Researcher: The target is a DUF6504 domain-containing protein from unclassified Chloroflexota, possibly a single domain of it: MKLFKSHKSVPSREPIRLLALHHGYFPRRFAWRGQNYAIDTVERAWTEVRSGGTVEGYRFRVRCAEGTFELLQEAASKRWYLIRGRAL

The starting nanobody is: QVQLVESGGGLVQPGGSLRLSCAASGSRSRPFLMGWYRQAPGKQRELVAHITFFGNTSYADSVKGRFTISRDNAKNTVYLQMNSLKPEDTAVYYCNELAFDLRSGTFEPSKDSDSWGQGTQVTVSS

Co-folded model of the target and the binder:
């Protein structure tokens, strides 16, 4: 047993592995915590921009058999994340 | 949530032109997929044109060569330039965010978007 809960709450961005893309930008399949997910529908896709129009990231709300997930690709790094929880 | 406001409709003679605008208010988020729909009295709403964030476009056969969809990402606005208008183009025009069904490869109105706006009336008559 750890002396205390030694880590902070789970981060709002958890790294994932993108397994397939459709047309180079829509996520089609991803892996998260040892499980693969096939995406049925991209229910919403949008860009997040800074003032001045620079794209910071691409966000996708996706529906899988297992439920709905929100994914993010950072524009600069091209890395993919699953978004957990929302800031109030 | 983003609110979409259509404008630019009006009464025009056959062969005339109109430019519709779809302005998004609220956030700096820019939907990837935007489309124009139209609905004539007694008919189902139909997708007329759509555009991706990267500028790829697609059109219904009935409007190809006459209508042009474009977007200005800095203004978060989507446009529909309508040329060579015909009486058959008479309808209320709506814009909306689109969803993409990966299983069927089809575009549908986004379930997460706000409800449809009031639209903008286009009337083509002599």
């Amino acid at each position: 047993m750890k002396l205390f809960k030694s880590h902070k709450s789970v981060p709002s961005r958890e790294p994932i592995r993108l397994l397939a893309l459709h047309h180079g930008y829509f996520p089609r399949r991803f892996a998260w915590r040892g499980q693969n997910y096939a995406i049925d529908t991209v229910e919403r896709a949008w860009t997040e921009v800074r003032s001045g129009g620079t794209v910071e990231g691409y966000r996708f709300r996706v529906r899988c058999a297992e439920g709905t997930f929100e994914l993010l690709q950072e524009a600069a790094s091209k890395r993919w994340y699953l978004i957990r929880g929302r800031a109030l | 949530q983003v609110q979409l406001v259509e404008s630019g409709g009006g009464l025009v003679q056959p062969g005339g032109s109109l430019r519709l605008s779809c302005a998004a208010s609220g956030s700096r988020s820019r939907p990837f997929l935007m489309g124009w729909y139209r609905q004539a009295p007694g008919k189902q709403r139909e997708l007329v044109a759509h555009i991706t964030f990267f500028g790829n476009t697609s059109y219904a056969d009935s409007v190809k060569g006459r209508f042009t969809i474009s977007r200005d990402n800095a203004k978060n606005t989507v446009y529909l330039q309508m040329n060579s208008l015909k009486p058959e183009d008479t309808a209320v025009y709506y814009c909306n965010e689109l969803a993409f069904d990966l299983r069927s490869g089809t575009f549908e109105p986004s379930k997460d978007s706000d409800s449809w706006g009031q639209g903008t009336q286009v009337t083509v008559s002599s």

Where do they meet?

Modeller: Mostly along target residues I39 to V49, a strand whose backbone hydrogen-bonds to the nanobody's CDR1 and CDR3. Beside it lie the target's rings H22, Y25, F26 and Y58, and its positively charged R61. Structures and binding outcomes alike are predictions, with no measured affinities behind them. Numbering runs sequentially along each chain. Replacements are always in the nanobody, and the residues they touch are the target's.

Researcher: In CDR1, R30 rests on V49 and pairs backbones with T47. What does R30M do?

Modeller: Predicted binding is unchanged. Methionine loses the V49 contact but keeps the backbone pairing and adds a hydrogen bond to T47, so the positive charge seems dispensable.

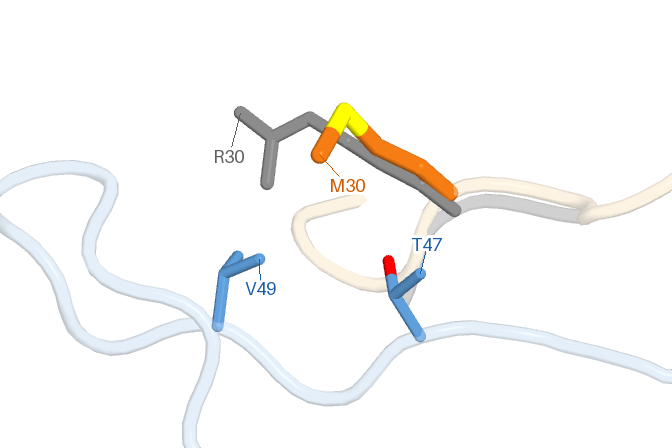
R30M beside target T47 and V49, with the old side chain gray, the new one orange and target residues blue. Dashes in these pictures mark polar contacts in a single prediction; the text counts only contacts that most of the models share.

Researcher: From the same parent sequence, take T52N, R103L, S104T and S110G. T52 grazes Y25, R103 lies against D40 near the like-charged R63, S104 has no lasting contact, and S110 brushes E43.

Modeller: Together they are predicted to be harmless, but no gain. N52 hydrogen-bonds to Y25, and L103 still rests on D40, which suggests that contact needs no charge.

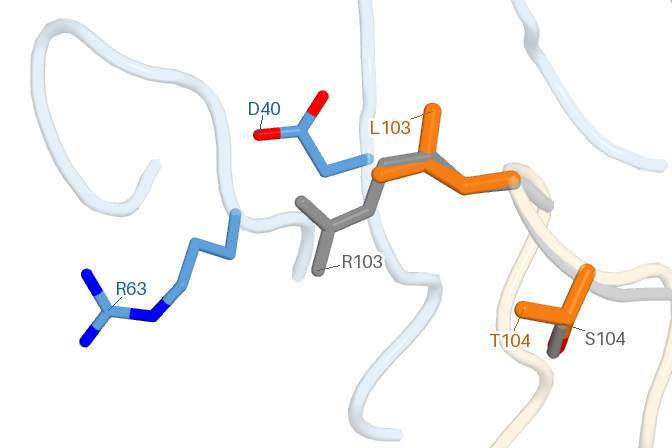
R103L and S104T with target D40 and R63.

Researcher: What about R30G, L33V, R103S and S113Y? L33 sits on F26, while S113 touches nothing consistently.

Modeller: This variant scores far below the parent sequence. G30 loses the backbone bond to T47, and the shorter V33 and S103 hardly reach F26 and D40. Glycine's flexibility and the thinner packing could both contribute.

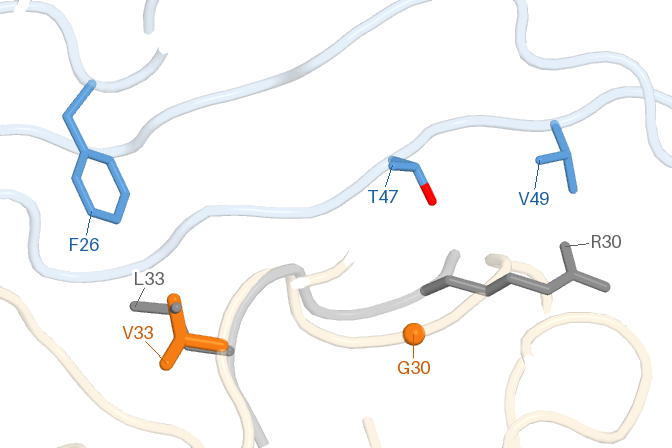
R30G and L33V with target F26, T47 and V49.

Researcher: The nanobody's R28 only skims T47 and V49 to S51. Suppose R28A comes with S110E, at the position brushing E43.

Modeller: Predicted binding is reduced, although E110 meets R44 and forms a salt bridge with R61, and A28 remains peripheral. The contacts don't explain the decline.

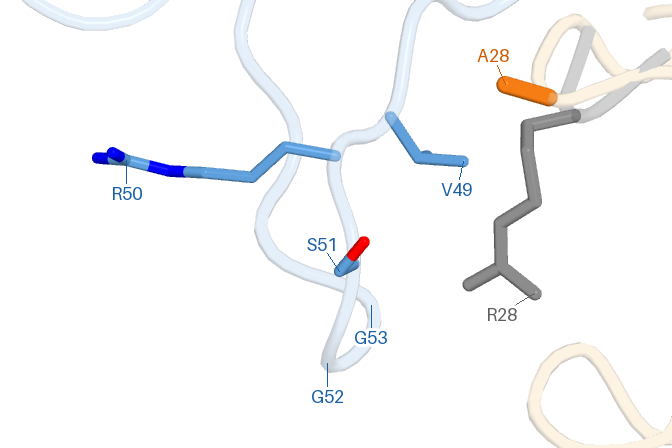
R28A near target V49, R50 and S51.

Researcher: And R28Y with D101T, where D101 lightly touches D40 and T41?

Modeller: The pair is predicted to be very harmful. Y28 gains a backbone bond to V49 and T101 stays marginal, while nanobody R103 leaves D40. D101 might help shape CDR3, but neither replacement is isolated.

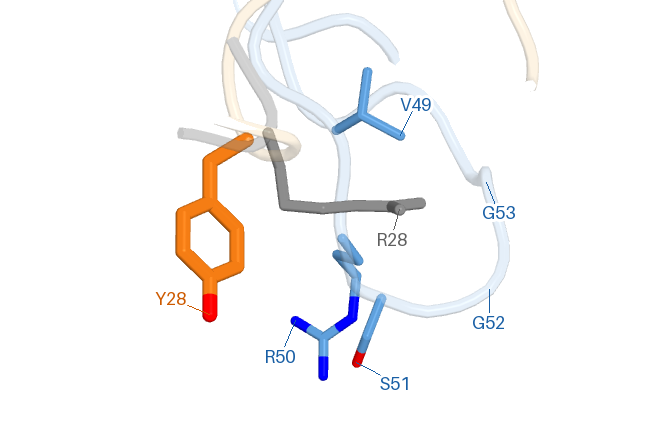
R28Y near target V49, R50 and S51.

Researcher: Back at R30, over T47 and V49, how does R30F fare?

Modeller: It scores level with the parent sequence. The backbone pairing survives, as with methionine, and may matter more than which large side chain sits here. Nanobody F53 and F54 lose contact with V55 and Y58, respectively, without evident cost.

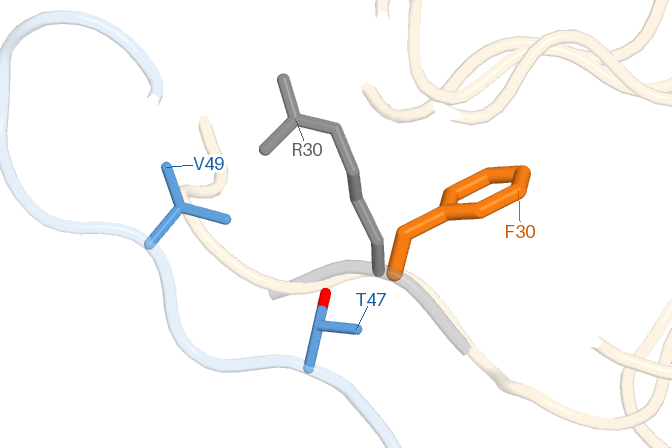
R30F beside target T47 and V49.

Researcher: In CDR3, L102 nestles against H22 and I39 and pairs backbones with D40. What of L102Q, plus R28L at the periphery?

Modeller: That variant is predicted to bind more weakly. L28 makes only glancing contact. Q102 keeps the D40 pairing and adds hydrogen bonds to H22 and the P27 backbone, but these may not repay the cost of taking an amide out of water.

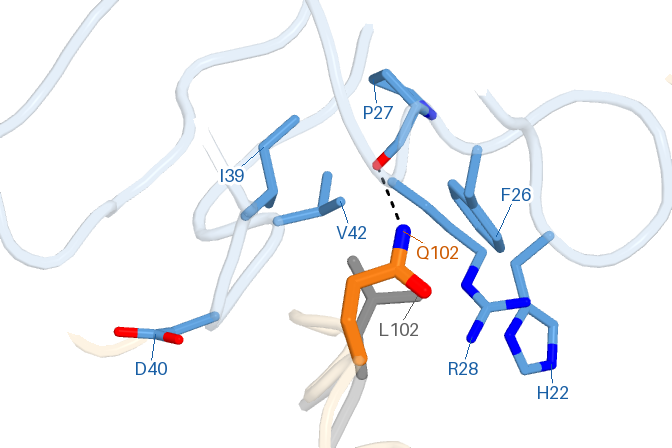
L102Q among target H22, P27, R28, I39, D40 and V42.

Researcher: Next come P31L, F53E, F54Y and R103T. P31 grazes A45 and W46. In CDR2, F53 covers T47 and V55, and F54 lies on Y25 and Y58. R103 is on D40.

Modeller: They are predicted to destabilize the complex, and the nanobody docks differently. E53 now meets F26 and A45, and Y54 meets E43 and R44. Putting a charge in place of a packed ring may have undermined the original arrangement.

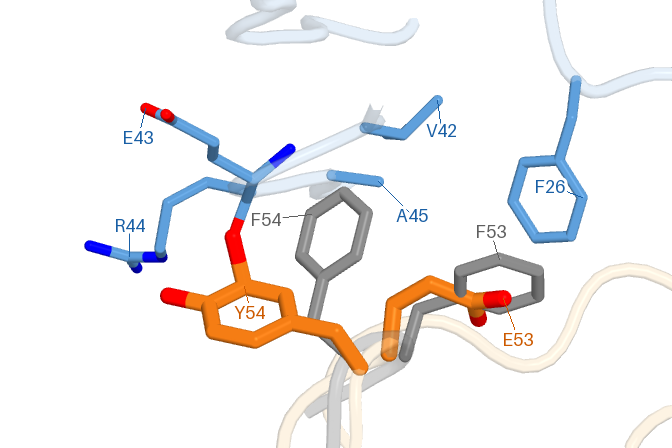
F53E and F54Y near target F26, E43, R44 and A45, with the old binder laid onto the new pose.

Researcher: D112 forms a salt bridge with R61. What if D112P joins R28D, S110I and S113Y, at positions with little or no contact?

Modeller: Predicted binding holds steady. P112 loses the salt bridge, and the others touch the target faintly at most. That bridge appears expendable, at least in this combination.

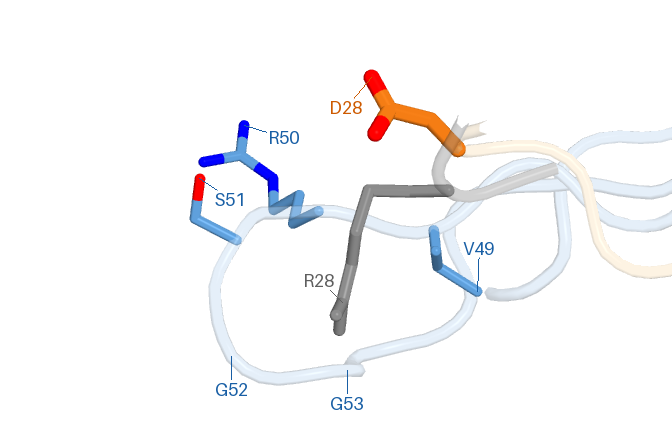
R28D near target V49, R50 and S51.

Researcher: F100 packs against H22 and F26 and pairs backbones with V42. Consider F100W with R30A, F54V and L102S, which replace residues touching V49, Y25 and I39.

Modeller: Predicted binding is greatly reduced. W100 keeps the old contacts, but A30 loses V49, V54 leaves Y25 and Y58, and S102 gives up leucine's packing on H22 and I39. The backbone pairings persist, so lost nonpolar contact is a likely cause.

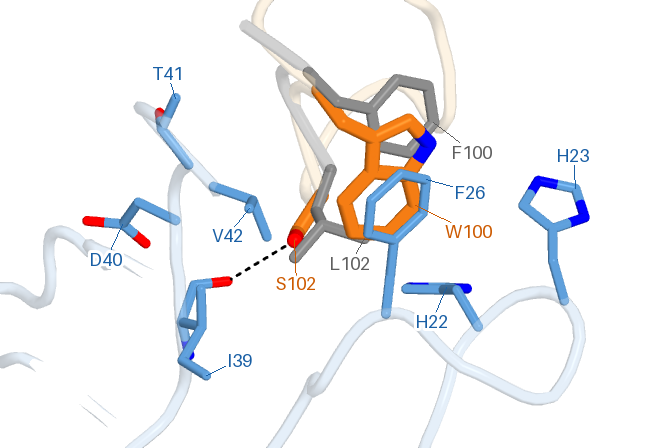
L102S and F100W with target H22, F26, I39, D40 and V42.

Researcher: How about R103D and D112N, changing the charges facing D40 and R61?

Modeller: These score below the parent sequence. N112 loses the salt bridge, and D103 brings a negative charge close to D40. Since the D112P variant tolerates losing that bridge, repulsion is the likelier explanation.

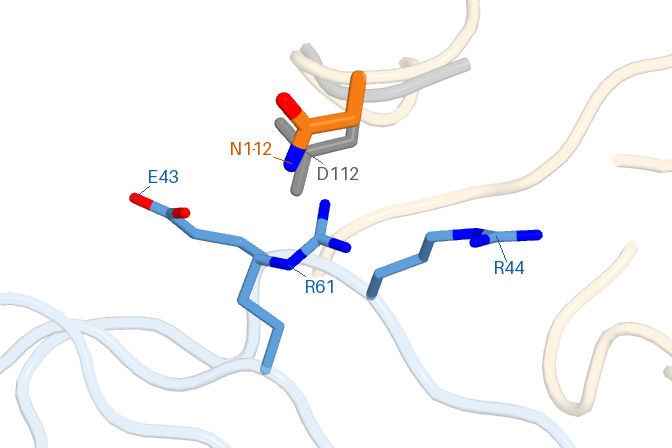
D112N with target E43, R44 and R61.

Researcher: F32 sits among Y25, F26, A45 and T47, pairing backbones with A45. What happens with F32D, P31V, F54Y and L102G, the last two altering contacts with Y25 and I39?

Modeller: The variant is predicted to bind much more weakly. D32 keeps its backbone bond but abandons Y25 and F26, Y54 has no stable contact, and G102 retains only the D40 pairing. Again, backbone bonds seem insufficient without packing around them.

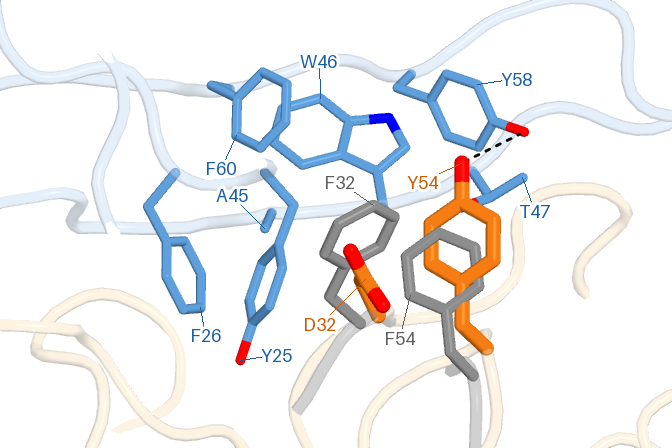
F32D and F54Y with target Y25, F26, A45, W46 and Y58.

Researcher: L33 lies on F26, and F54 on Y25 and Y58. What do L33H and F54D do?

Modeller: They are predicted to destabilize the complex severely. The nanobody shifts to another pose, with H33 just brushing A45 and D54 brushing E43. Polar side chains probably suit that aromatic surface poorly.

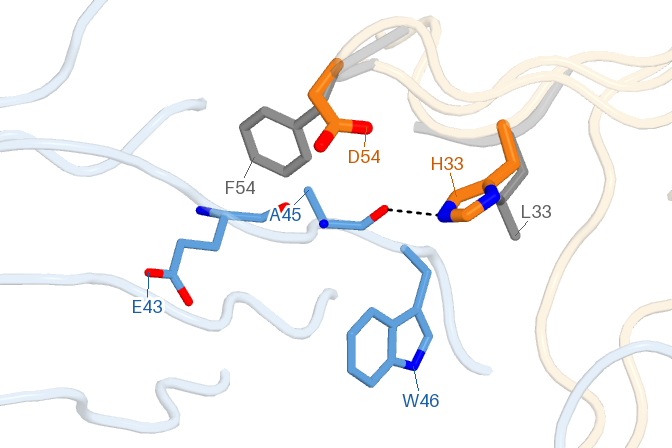
F54D and L33H near target E43, A45 and W46, with the old binder laid onto the new pose.

Researcher: F107, in CDR3, has no steady contact with the target. And F107Y?

Modeller: It is predicted to be helpful and joins the parent sequence. Tyrosine makes no steady contact either, so the interface offers no explanation.

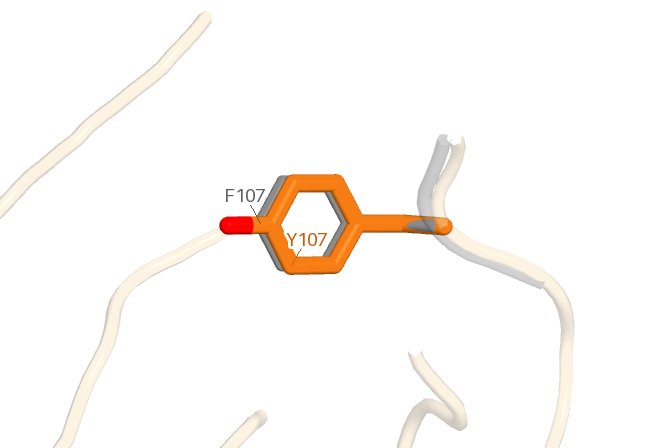
F107Y, with no target residue close enough to be drawn.

Researcher: On that background, take F100Y and S110I. F100 rests on H22 and F26, while S110 grazes E43.

Modeller: Predicted binding is improved, and both are carried forward. Y100 keeps the ring packing and adds a hydrogen bond to H22, while I110 settles against R44. Nanobody S29 gains hydrogen bonds to E48 and R59, though R30 loses a backbone bond to T47. The tyrosine hydroxyl is a plausible contributor, but the pair shares the credit.

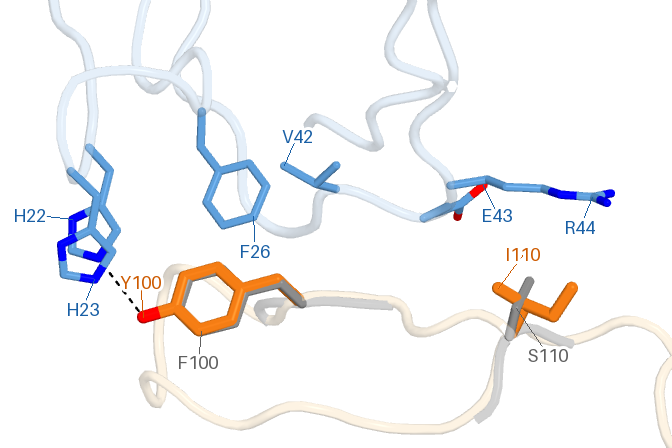
F100Y and S110I with target H22, F26, V42, E43 and R44.

Researcher: Now L33M, T52I, S58G and E108R. L33 touches F26, T52 now lies against Y25, and nanobody S58 and E108 have no regular partners.

Modeller: This variant scores above the parent sequence and replaces it. M33 reaches V42 as well as F26, I52 offers Y25 a nonpolar surface, and R108 skims T41. Fuller hydrophobic packing may be the reason, though no replacement is isolated.

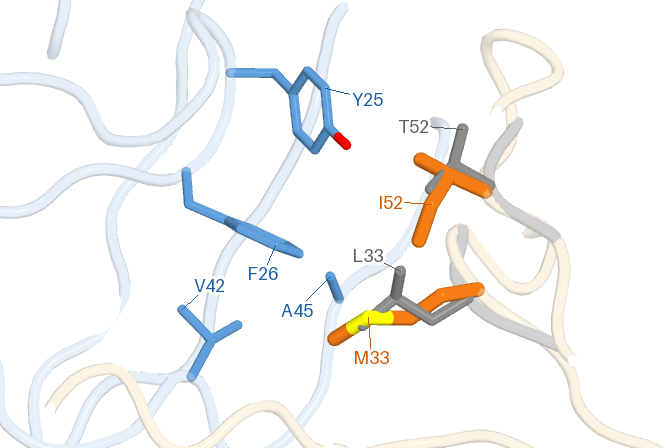
L33M and T52I with target Y25, F26, V42 and A45.

Researcher: What about N56S, A99Y, Y100N and D101L? N56 rests on Y25, A99 on E43, and Y100 on H22 and F26, while D101 brushes D40 and T41.

Modeller: They are predicted to be strongly harmful. Y99 and L101 gain contact with T41, but N100 loses H22 entirely, S56 draws back from Y25, and nanobody M33 leaves V42. Removing the ring at 100 probably accounts for some of the loss.

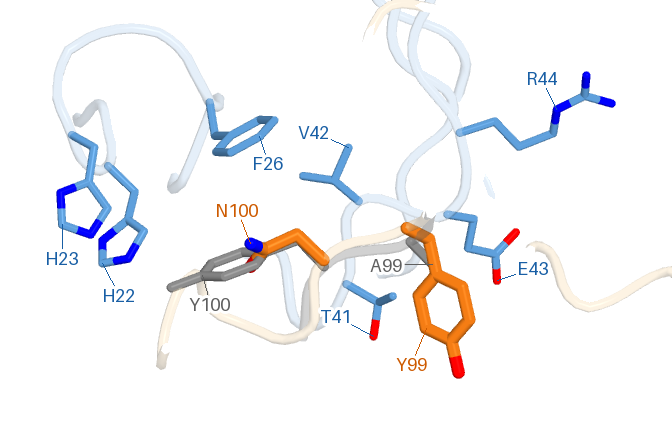
Y100N and A99Y with target H22, F26, T41, V42 and E43.

Researcher: R103 still lies against D40. What does R103L do alone?

Modeller: Predicted binding is about the same, so arginine stays. Leucine also rests on D40, again suggesting that a positive charge is unnecessary there.

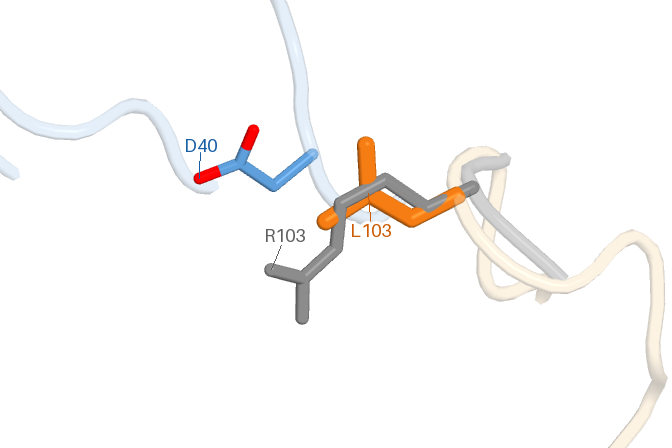
R103L beside target D40.

Researcher: Which design is best overall?

Modeller: The one carrying L33M, T52I, S58G, F100Y, F107Y, E108R and S110I. It scores far above the start, with a confidently predicted interface: QVQLVESGGGLVQPGGSLRLSCAASGSRSRPFMMGWYRQAPGKQRELVAHIIFFGNTGYADSVKGRFTISRDNAKNTVYLQMNSLKPEDTAVYYCNELAYDLRSGTYRPIKDSDSWGQGTQVTVSS

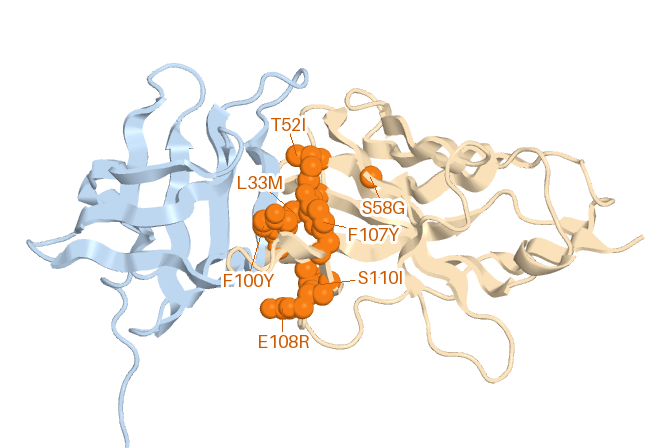
The final complex, with the target pale blue, the binder pale orange and side chains that differ from the start as orange spheres.

Researcher: What does this target want from a binder?

Modeller: The predictions favor backbone pairing along its strand, with nanobody positions 102, 100, 32, 30 and 28 meeting D40, V42, A45, T47 and V49. Around that, they favor nonpolar packing: phenylalanines at 32, 53 and 54 against the Y25 and Y58 surface, methionine at 33 on F26 and V42, isoleucine at 52 on Y25, and leucine at 102 on H22 and I39. Tyrosine at 100 offers H22 both a ring and a hydrogen bond, and isoleucine at 110 suits R44.

Nanobody E97 and D112 complement the target's R44 and R61, though the D112 bridge looks optional, and positions 30 and 103 tolerate large uncharged residues. The predictions disfavor small or polar replacements at the nonpolar packing positions and a negative charge facing D40, although that evidence comes from combined replacements.